Replacements in a nanobody directed at a HicA family toxin

The target was a bacterial HicA family toxin of a type II toxin-antitoxin system.

Target sequence: MVSLFLKFTDYPCRDVKRALSALGFRFIAQKGSHEQWEKIENGIKRKVTVDCHGGVVKAKDVRSIIAQAGVSKSDFLKVIGKN

Starting nanobody, numbered sequentially: QVQLVESGGGSVQAGGSLRLSCAASGVTSSIFRMGWFRQAPGKQREFVAAINVILGKPYYADSVKGRFTITRDNAKNTMYLQMDSLKPEDTAVYYCNARAFDSGDLPGDYWGQGTQVTVSS

In silico complex, binder last:
């Protein structure tokens, strides 16, 4: 079950990272609270920065992550809802 | 734990076709990606094709685009690789791979034992 009511809310960092993994991203590096994630598929490189604030990724940062990952909101919501 | 069993390998002449199958069993509900890699003698294992289980999206290596098609039967937890227009360069052991969430934040990788594909000129 995917809840669309979570579009503009904070997510646990664990859930965001699991979603990125499911989208093909890998953890590359960490600088303080900022984690760098990267995907290279079909010759395209994409980079995503994850900023955890007390175990949470803020809603505005979630929107940025979706844009950086190059996926639709709908696809992201499907993936994060699957755990 | 995920177990993967490949089948469908064999010998064909160049230009021929083969269909590989990979059946997944065990804790399959956490699988989010399945795919195929291949390894020719003396070479490193290379990516062939994958399918995102959650989104249903396929991905292909440039060397096989237009010739190979990956599909998945969700009900049977079985993935297929249709290989058409086979070339001698496709000769390799083909390995099924699955990525799944285990108890941690990082996914596990699971591999089958491999199935031989031989393409004669």
């Amino acid at each position: 079950m995917v809840s669309l009511f979570l579009k503009f809310t904070d997510y646990p960092c664990r859930d965001v990272k699991r979603a990125l993994s499911a989208l093909g991203f890998r953890f590359i590096a960490q600088k303080g609270s900022h984690e760098q994630w990267e995907k290279i598929e079909n010759g395209i490189k994409r980079k995503v920065t994850v900023d955890c604030h007390g175990g949470v990724v803020k809603a505005k940062d979630v929107r940025s992550i979706i844009a950086q990952a190059g996926v639709s909101k709908s696809d992201f919501l499907k993936v994060i809802g699957k755990n | 734990q995920v177990q993967l069993v490949e089948s469908g390998g064999g010998s064909v002449q160049a230009g021929g076709s083969l269909r590989l199958s990979c059946a997944a069993s065990g804790v399959t509900s956490s699988i989010f990606r399945m795919g195929w890699f291949r390894q020719a003698p003396g070479k490193q294992r290379e990516f062939v094709a994958a399918i995102n289980v959650i989104l249903g999206k396929p991905y292909y290596a440039d060397s096989v685009k237009g010739r190979f098609t990956i599909t998945r039967d969700n009900a049977k937890n079985t993935m297929y690789l249709q290989m058409d227009s086979l070339k001698p360069e496709d000769t390799a052991v083909y390995y099924c791979n699955a990525r799944a969430f285990d108890s941690g934040d990082l996914p596990g990788d699971y591999w089958g034992q491999g199935t031989q594909v031989t393409v004669s000129s």

All structures and changes in binding were computed, not measured.

In round 1, the phenylalanine 32 to histidine variant seemed, as modelled, to bind about as strongly as the starting design. In the binder's CDR1, Phe32 had rested against target Ser21 and Ala22, whereas histidine kept only Ala22. New contacts elsewhere, including a hydrogen bond from binder Arg99 to the target's Phe25 backbone, may have compensated. The starting sequence remained the working design.

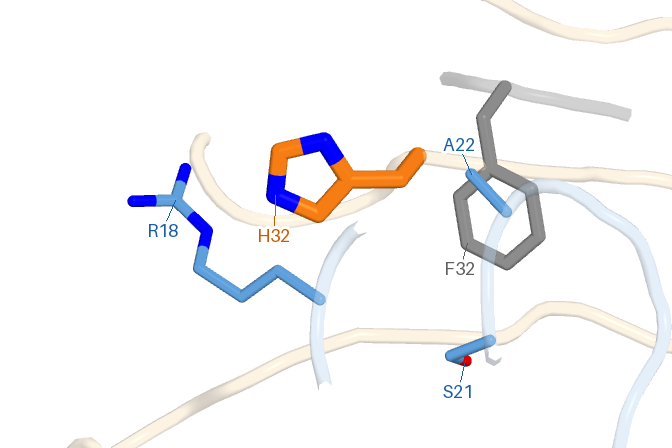
Phenylalanine 32 (gray) to histidine (orange), with target Arg18, Ser21 and Ala22 (blue). Dashes in these pictures mark polar contacts in a single prediction; the description keeps to bonds found in a majority of the models.

Introduced in round 2, proline 107 to serine was a predicted setback for binding. This CDR3 proline had lain against target Ser21. The variant could not be placed reliably, so a loss of loop rigidity was only a possible cause.

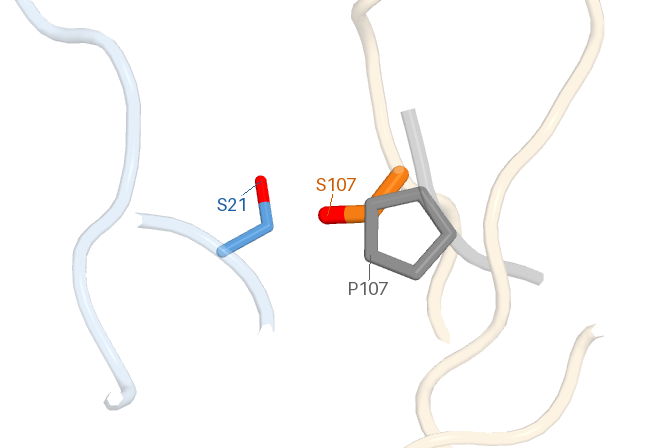
Proline 107 to serine, with target Ser21.

With leucine 55 to tryptophan, glycine 104 to leucine and proline 107 to histidine, the round 3 binder was predicted to bind less tightly. Leu55 in CDR2 had touched target Asp75, Lys78 and Val79, while in CDR3 Gly104 had grazed target Arg18 and Pro107 had met target Ser21. No dependable complex emerged, and no single replacement could be blamed.

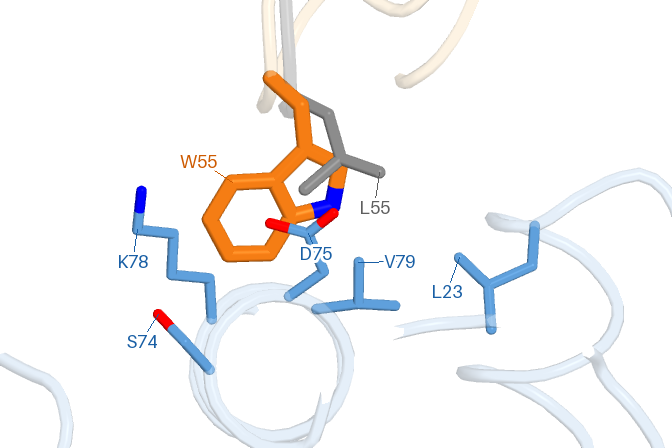
Leucine 55 to tryptophan, overlaid on the earlier pose, with target Asp75, Lys78 and Val79.

Carrying leucine 55 to tryptophan alone, the round 4 variant was expected to be a weaker binder than the working design. Its placement was uncertain, but the indole may have been too bulky for the helical surface that leucine had covered.

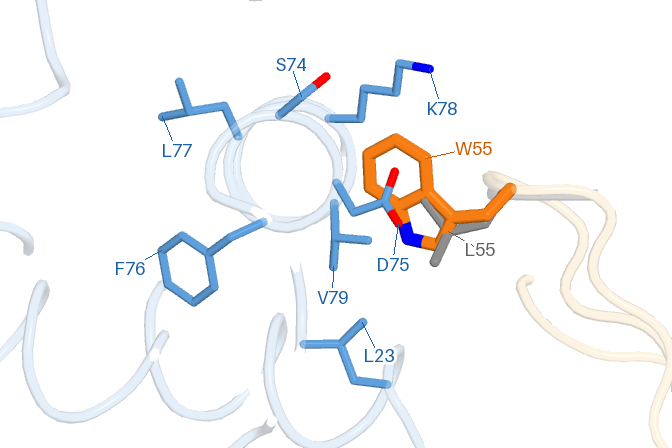
Leucine 55 to tryptophan, overlaid on the earlier pose, with target Leu23, Asp75, Lys78 and Val79.

Introducing phenylalanine 32 to tyrosine in round 5 lowered predicted binding. The added hydroxyl may have fitted poorly beside target Ser21 and Ala22, although no trustworthy structure was available to show this.

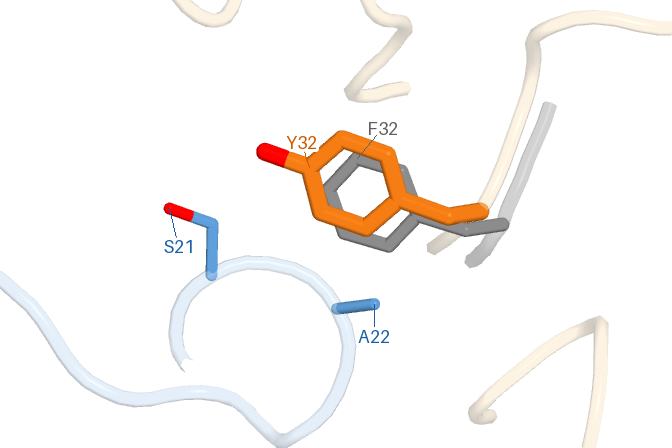
Phenylalanine 32 to tyrosine, with target Ser21 and Ala22.

In round 6, the phenylalanine 101 to methionine variant seemed, by prediction, to bind less strongly than the working design. The CDR3 ring had lain against target Arg18 and Ala22. Methionine's contacts were unresolved, but a flexible chain plausibly covered that helix less well than a flat ring.

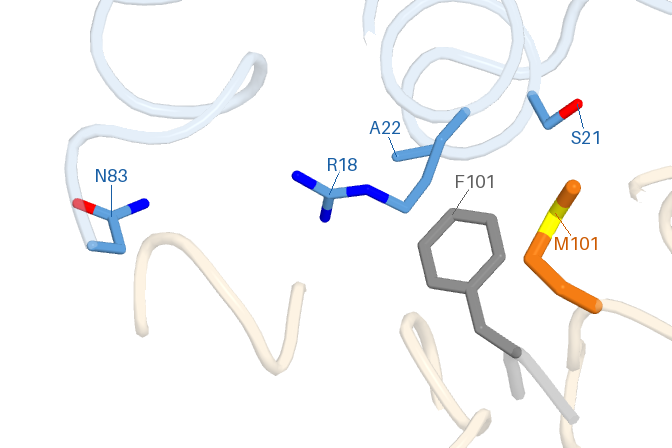
Phenylalanine 101 to methionine, with target Arg18, Ser21 and Ala22.

Introduced in round 7, aspartate 105 to glutamate was neutral for computed binding and was not kept. The CDR3 aspartate had only brushed target Arg14. Glutamate preserved the charge, but its position could not be established.

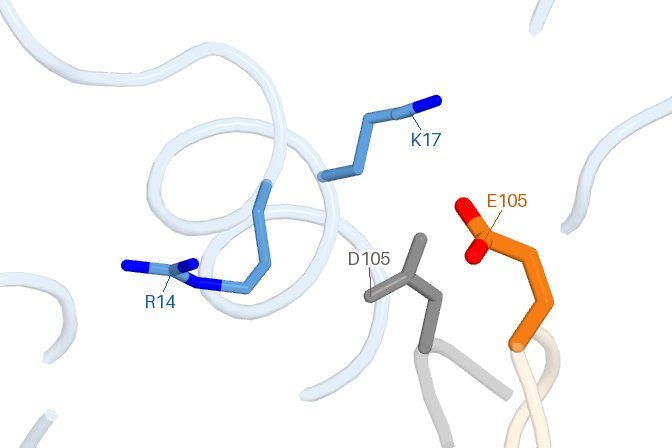
Aspartate 105 to glutamate, with target Arg14 and Lys17.

With phenylalanine 32 to valine, tyrosine 59 to asparagine and leucine 106 to tyrosine, the round 8 binder was modelled as binding more tightly and became the working design. Binder Val32 kept target Ser21 and Ala22 and added Arg18, while Asn59 in CDR2 added a hydrogen bond to an existing contact with target Glu41. In CDR3, Leu106 had lacked a stable partner, but tyrosine lay against target Phe27, Glu35 and Trp37 and hydrogen-bonded to Glu35. A ring with a polar tip suited this aromatic and acidic patch, although the gain could not be assigned to one replacement.

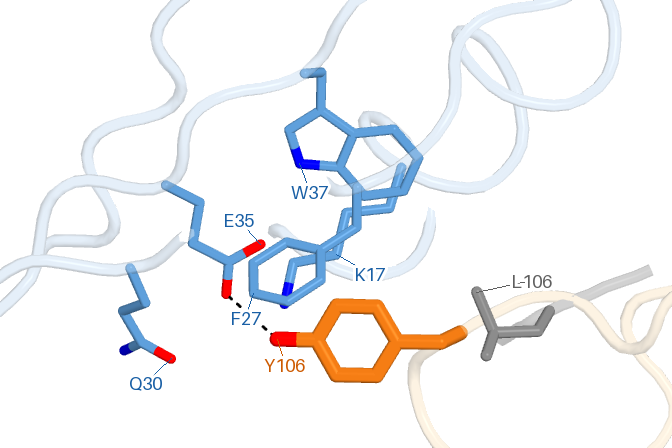
Leucine 106 to tyrosine, with target Phe27, Glu35 and Trp37.

Carrying arginine 33 to alanine, the round 9 variant was predicted to be a weaker binder than the working design. The CDR1 arginine had touched target Ala22 and Gly24 and hydrogen-bonded to the Ala22 backbone. Alanine, apparently too short to substitute, only skimmed target Ser21 and Ala22, and binder Asn59 lost its hydrogen bond to target Glu41.

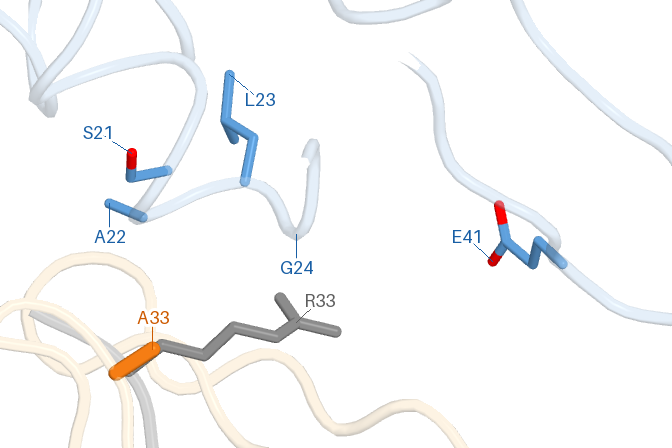
Arginine 33 to alanine, with target Ser21, Ala22, Gly24 and Glu41.

Introducing asparagine 52 to leucine in round 10 raised predicted binding, and the replacement was kept. This CDR2 position exchanged a hydrogen bond to the target's Ala22 backbone for nonpolar contact with target Leu23. Binder Arg33 also lost its bond to that backbone, but binder Asp105 gained salt bridges to target Arg14 and Lys17. Hydrophobic contact and the new charge pairs may together have outweighed the losses.

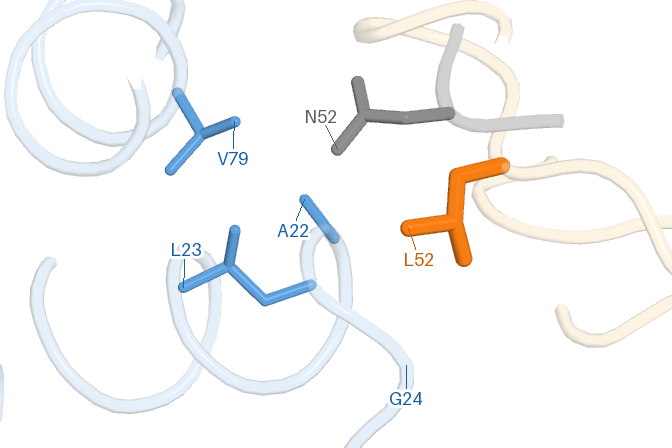
Asparagine 52 to leucine, with target Ala22 and Leu23.

In round 11, the glycine 108 to arginine variant seemed, as computed, to bind more strongly than the working design, which it replaced. Neither residue at this CDR3 position engaged the target consistently. Binder Leu55 gained contact with target Lys78, but the contacts did not readily explain the result.

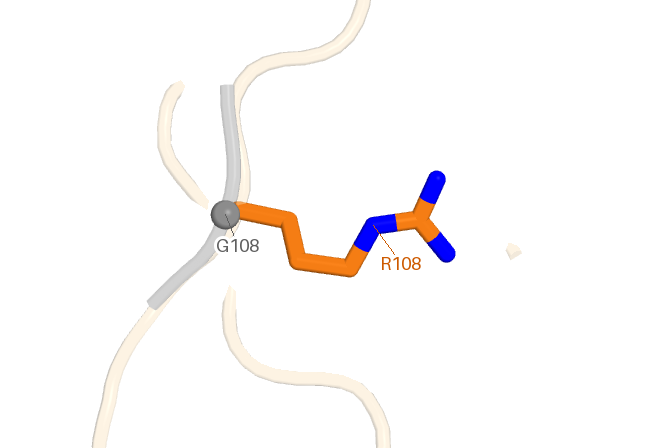
Glycine 108 to arginine, with no target residue near enough to be drawn.

Introduced in round 12, proline 107 to tyrosine was a large setback for predicted binding. Tyrosine kept proline's contact with target Ser21, reached target Arg26 and Trp37, and hydrogen-bonded to the target's Phe27 backbone. However, binder Asp105 lost its salt bridge to target Lys17. Together with the serine result, this suggested that proline held CDR3 in a favorable shape.

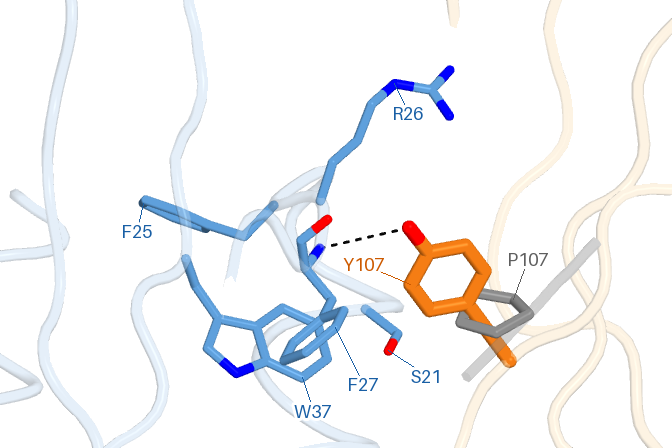
Proline 107 to tyrosine, with target Ser21, Arg26, Phe27 and Trp37.

With valine 32 to histidine, the round 13 binder was predicted to bind more tightly and became the working design. Valine had by then touched only target Ser21 and Ala22. Histidine also reached target Arg18 and hydrogen-bonded to Ser21 and the Ala22 backbone, while binder Phe101 and Gly104 gained contacts with target Arg14. Histidine had formed neither hydrogen bond in round 1, where it merely matched phenylalanine, so its value may have depended on the intervening replacements.

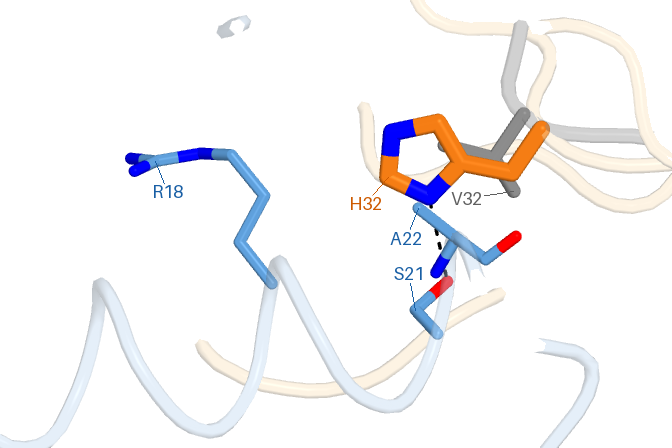
Valine 32 to histidine, with target Arg18, Ser21 and Ala22.

Carrying leucine 52 to asparagine, arginine 99 to tyrosine and glycine 104 to alanine, the round 14 variant was expected to be a far weaker binder than the working design. Binder Asn52 left target Leu23 for the Ala22 backbone. In CDR3, Tyr99 removed a positive charge near target Arg26 and moved a hydrogen bond from the target's Gly24 backbone to that of Phe25, while binder Ala104 kept its backbone bond to target Arg14. Reversing round 10 plausibly contributed, but the effects were not separated.

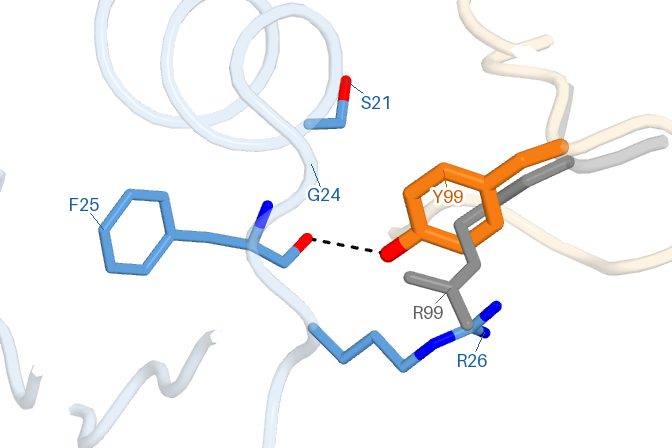
Arginine 99 to tyrosine, with target Gly24, Phe25 and Arg26.

Introducing isoleucine 54 to valine, aspartate 105 to glycine and tyrosine 106 to aspartate in round 15 sharply lowered computed binding. Val54 in CDR2 retained isoleucine's contacts with target Lys78, Val79 and Lys82. Binder Gly105 gave up the salt bridges to target Arg14 and Lys17 for a backbone hydrogen bond to Arg18, and binder Asp106 found no lasting partner. The CDR3 replacements were therefore the likelier causes.

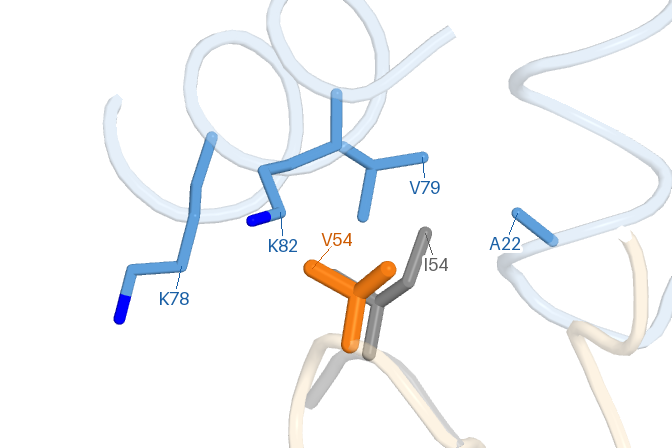
Isoleucine 54 to valine, with target Lys78, Val79 and Lys82.

In round 16, the phenylalanine 101 to leucine variant seemed, as modelled, to bind less strongly than the working design. The ring had spanned target Arg14, Lys17, Arg18 and Ser21, whereas leucine reached only Arg18. As with methionine, hydrophobicity without a broad aromatic face appeared insufficient.

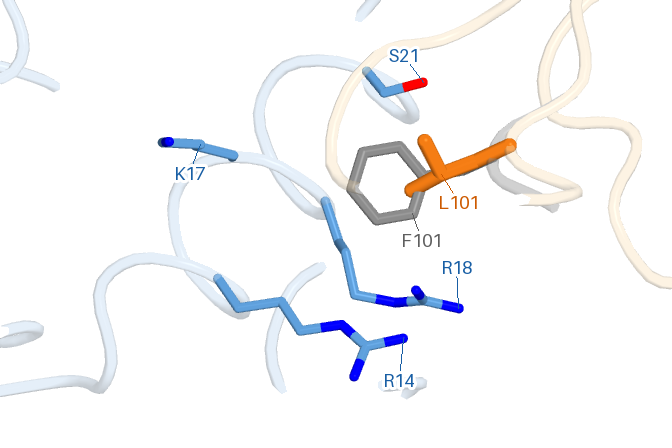
Phenylalanine 101 to leucine, with target Arg14, Lys17, Arg18 and Ser21.

Introduced in round 17, tyrosine 106 to tryptophan was a major predicted setback for binding. Tyrosine had hydrogen-bonded to target Lys17 and Glu35 while resting against Phe27, Glu35 and Trp37. Tryptophan kept only Phe27, and binder Lys57 switched its salt bridge from target Asp75 to Glu41. The site apparently favored tyrosine's size and hydroxyl over a larger ring.

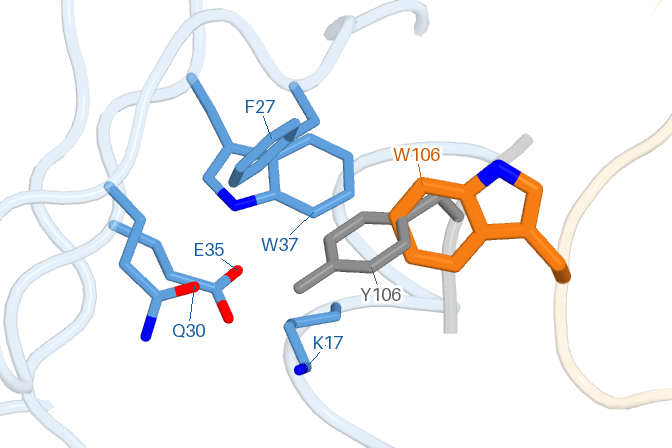
Tyrosine 106 to tryptophan, with target Lys17, Phe27, Glu35 and Trp37.

With tyrosine 106 to glutamate, the round 18 binder was predicted to bind far less tightly. Glutamate held none of tyrosine's contacts, and binder His32 and Arg99 lost their hydrogen bonds to the target backbone. Like aspartate, it lacked a ring and may have been repelled by target Glu35.

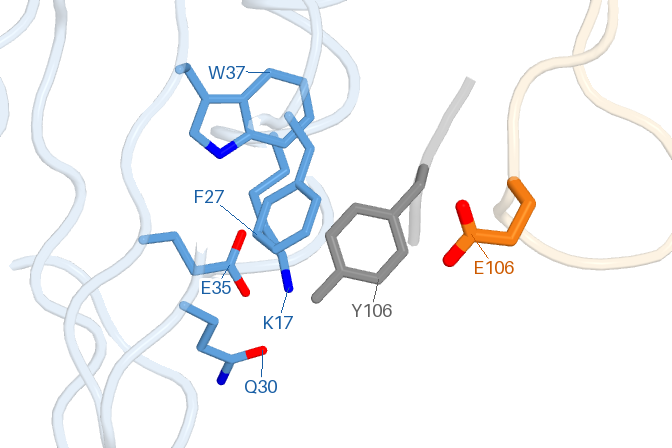
Tyrosine 106 to glutamate, with target Lys17, Phe27, Glu35 and Trp37.

The best design was that of round 13, with a confidently modelled interface and far better predicted binding than the start. It differed from the starting nanobody by His32, Leu52, Asn59, Tyr106 and Arg108.

Final sequence: QVQLVESGGGSVQAGGSLRLSCAASGVTSSIHRMGWFRQAPGKQREFVAAILVILGKPNYADSVKGRFTITRDNAKNTMYLQMDSLKPEDTAVYYCNARAFDSGDYPRDYWGQGTQVTVSS

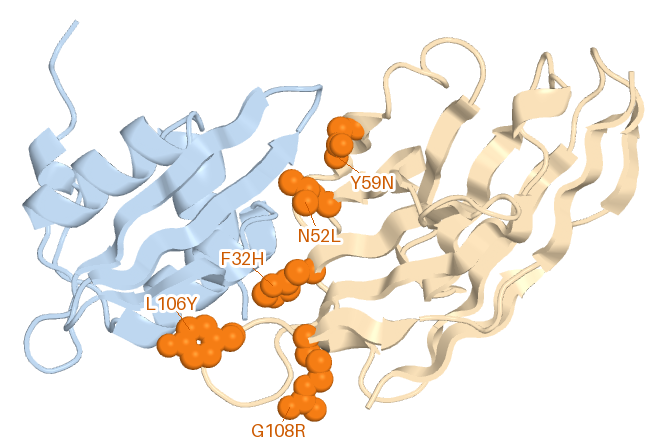
The final complex, with the target pale blue, the binder pale orange and the side chains that differ from the start as orange spheres.

Overall, the predictions favored a CDR3 with Tyr106 on the target's Phe27, Glu35 and Trp37 patch, aromatic Phe101 along the target helix from Arg14 to Ser21, an acidic residue at 105 facing target Arg14 and Lys17, and a rigid Pro107. Binder Arg108 helped without evident contact. In CDR1 they favored a hydrogen-bonding His32 beside target Ser21 and Ala22, and arginine over alanine at 33. In CDR2 they favored aliphatic side chains, with Leu52 on target Leu23 and Ile54 and Leu55 around target Lys78 and Val79, next to a retained salt bridge from binder Lys57 to target Asp75. On the binder, they argued against tyrosine at 32, tryptophan at 55, nonaromatic residues at 101, acids or tryptophan at 106, and replacing Pro107, even when the newcomer touched more of the target.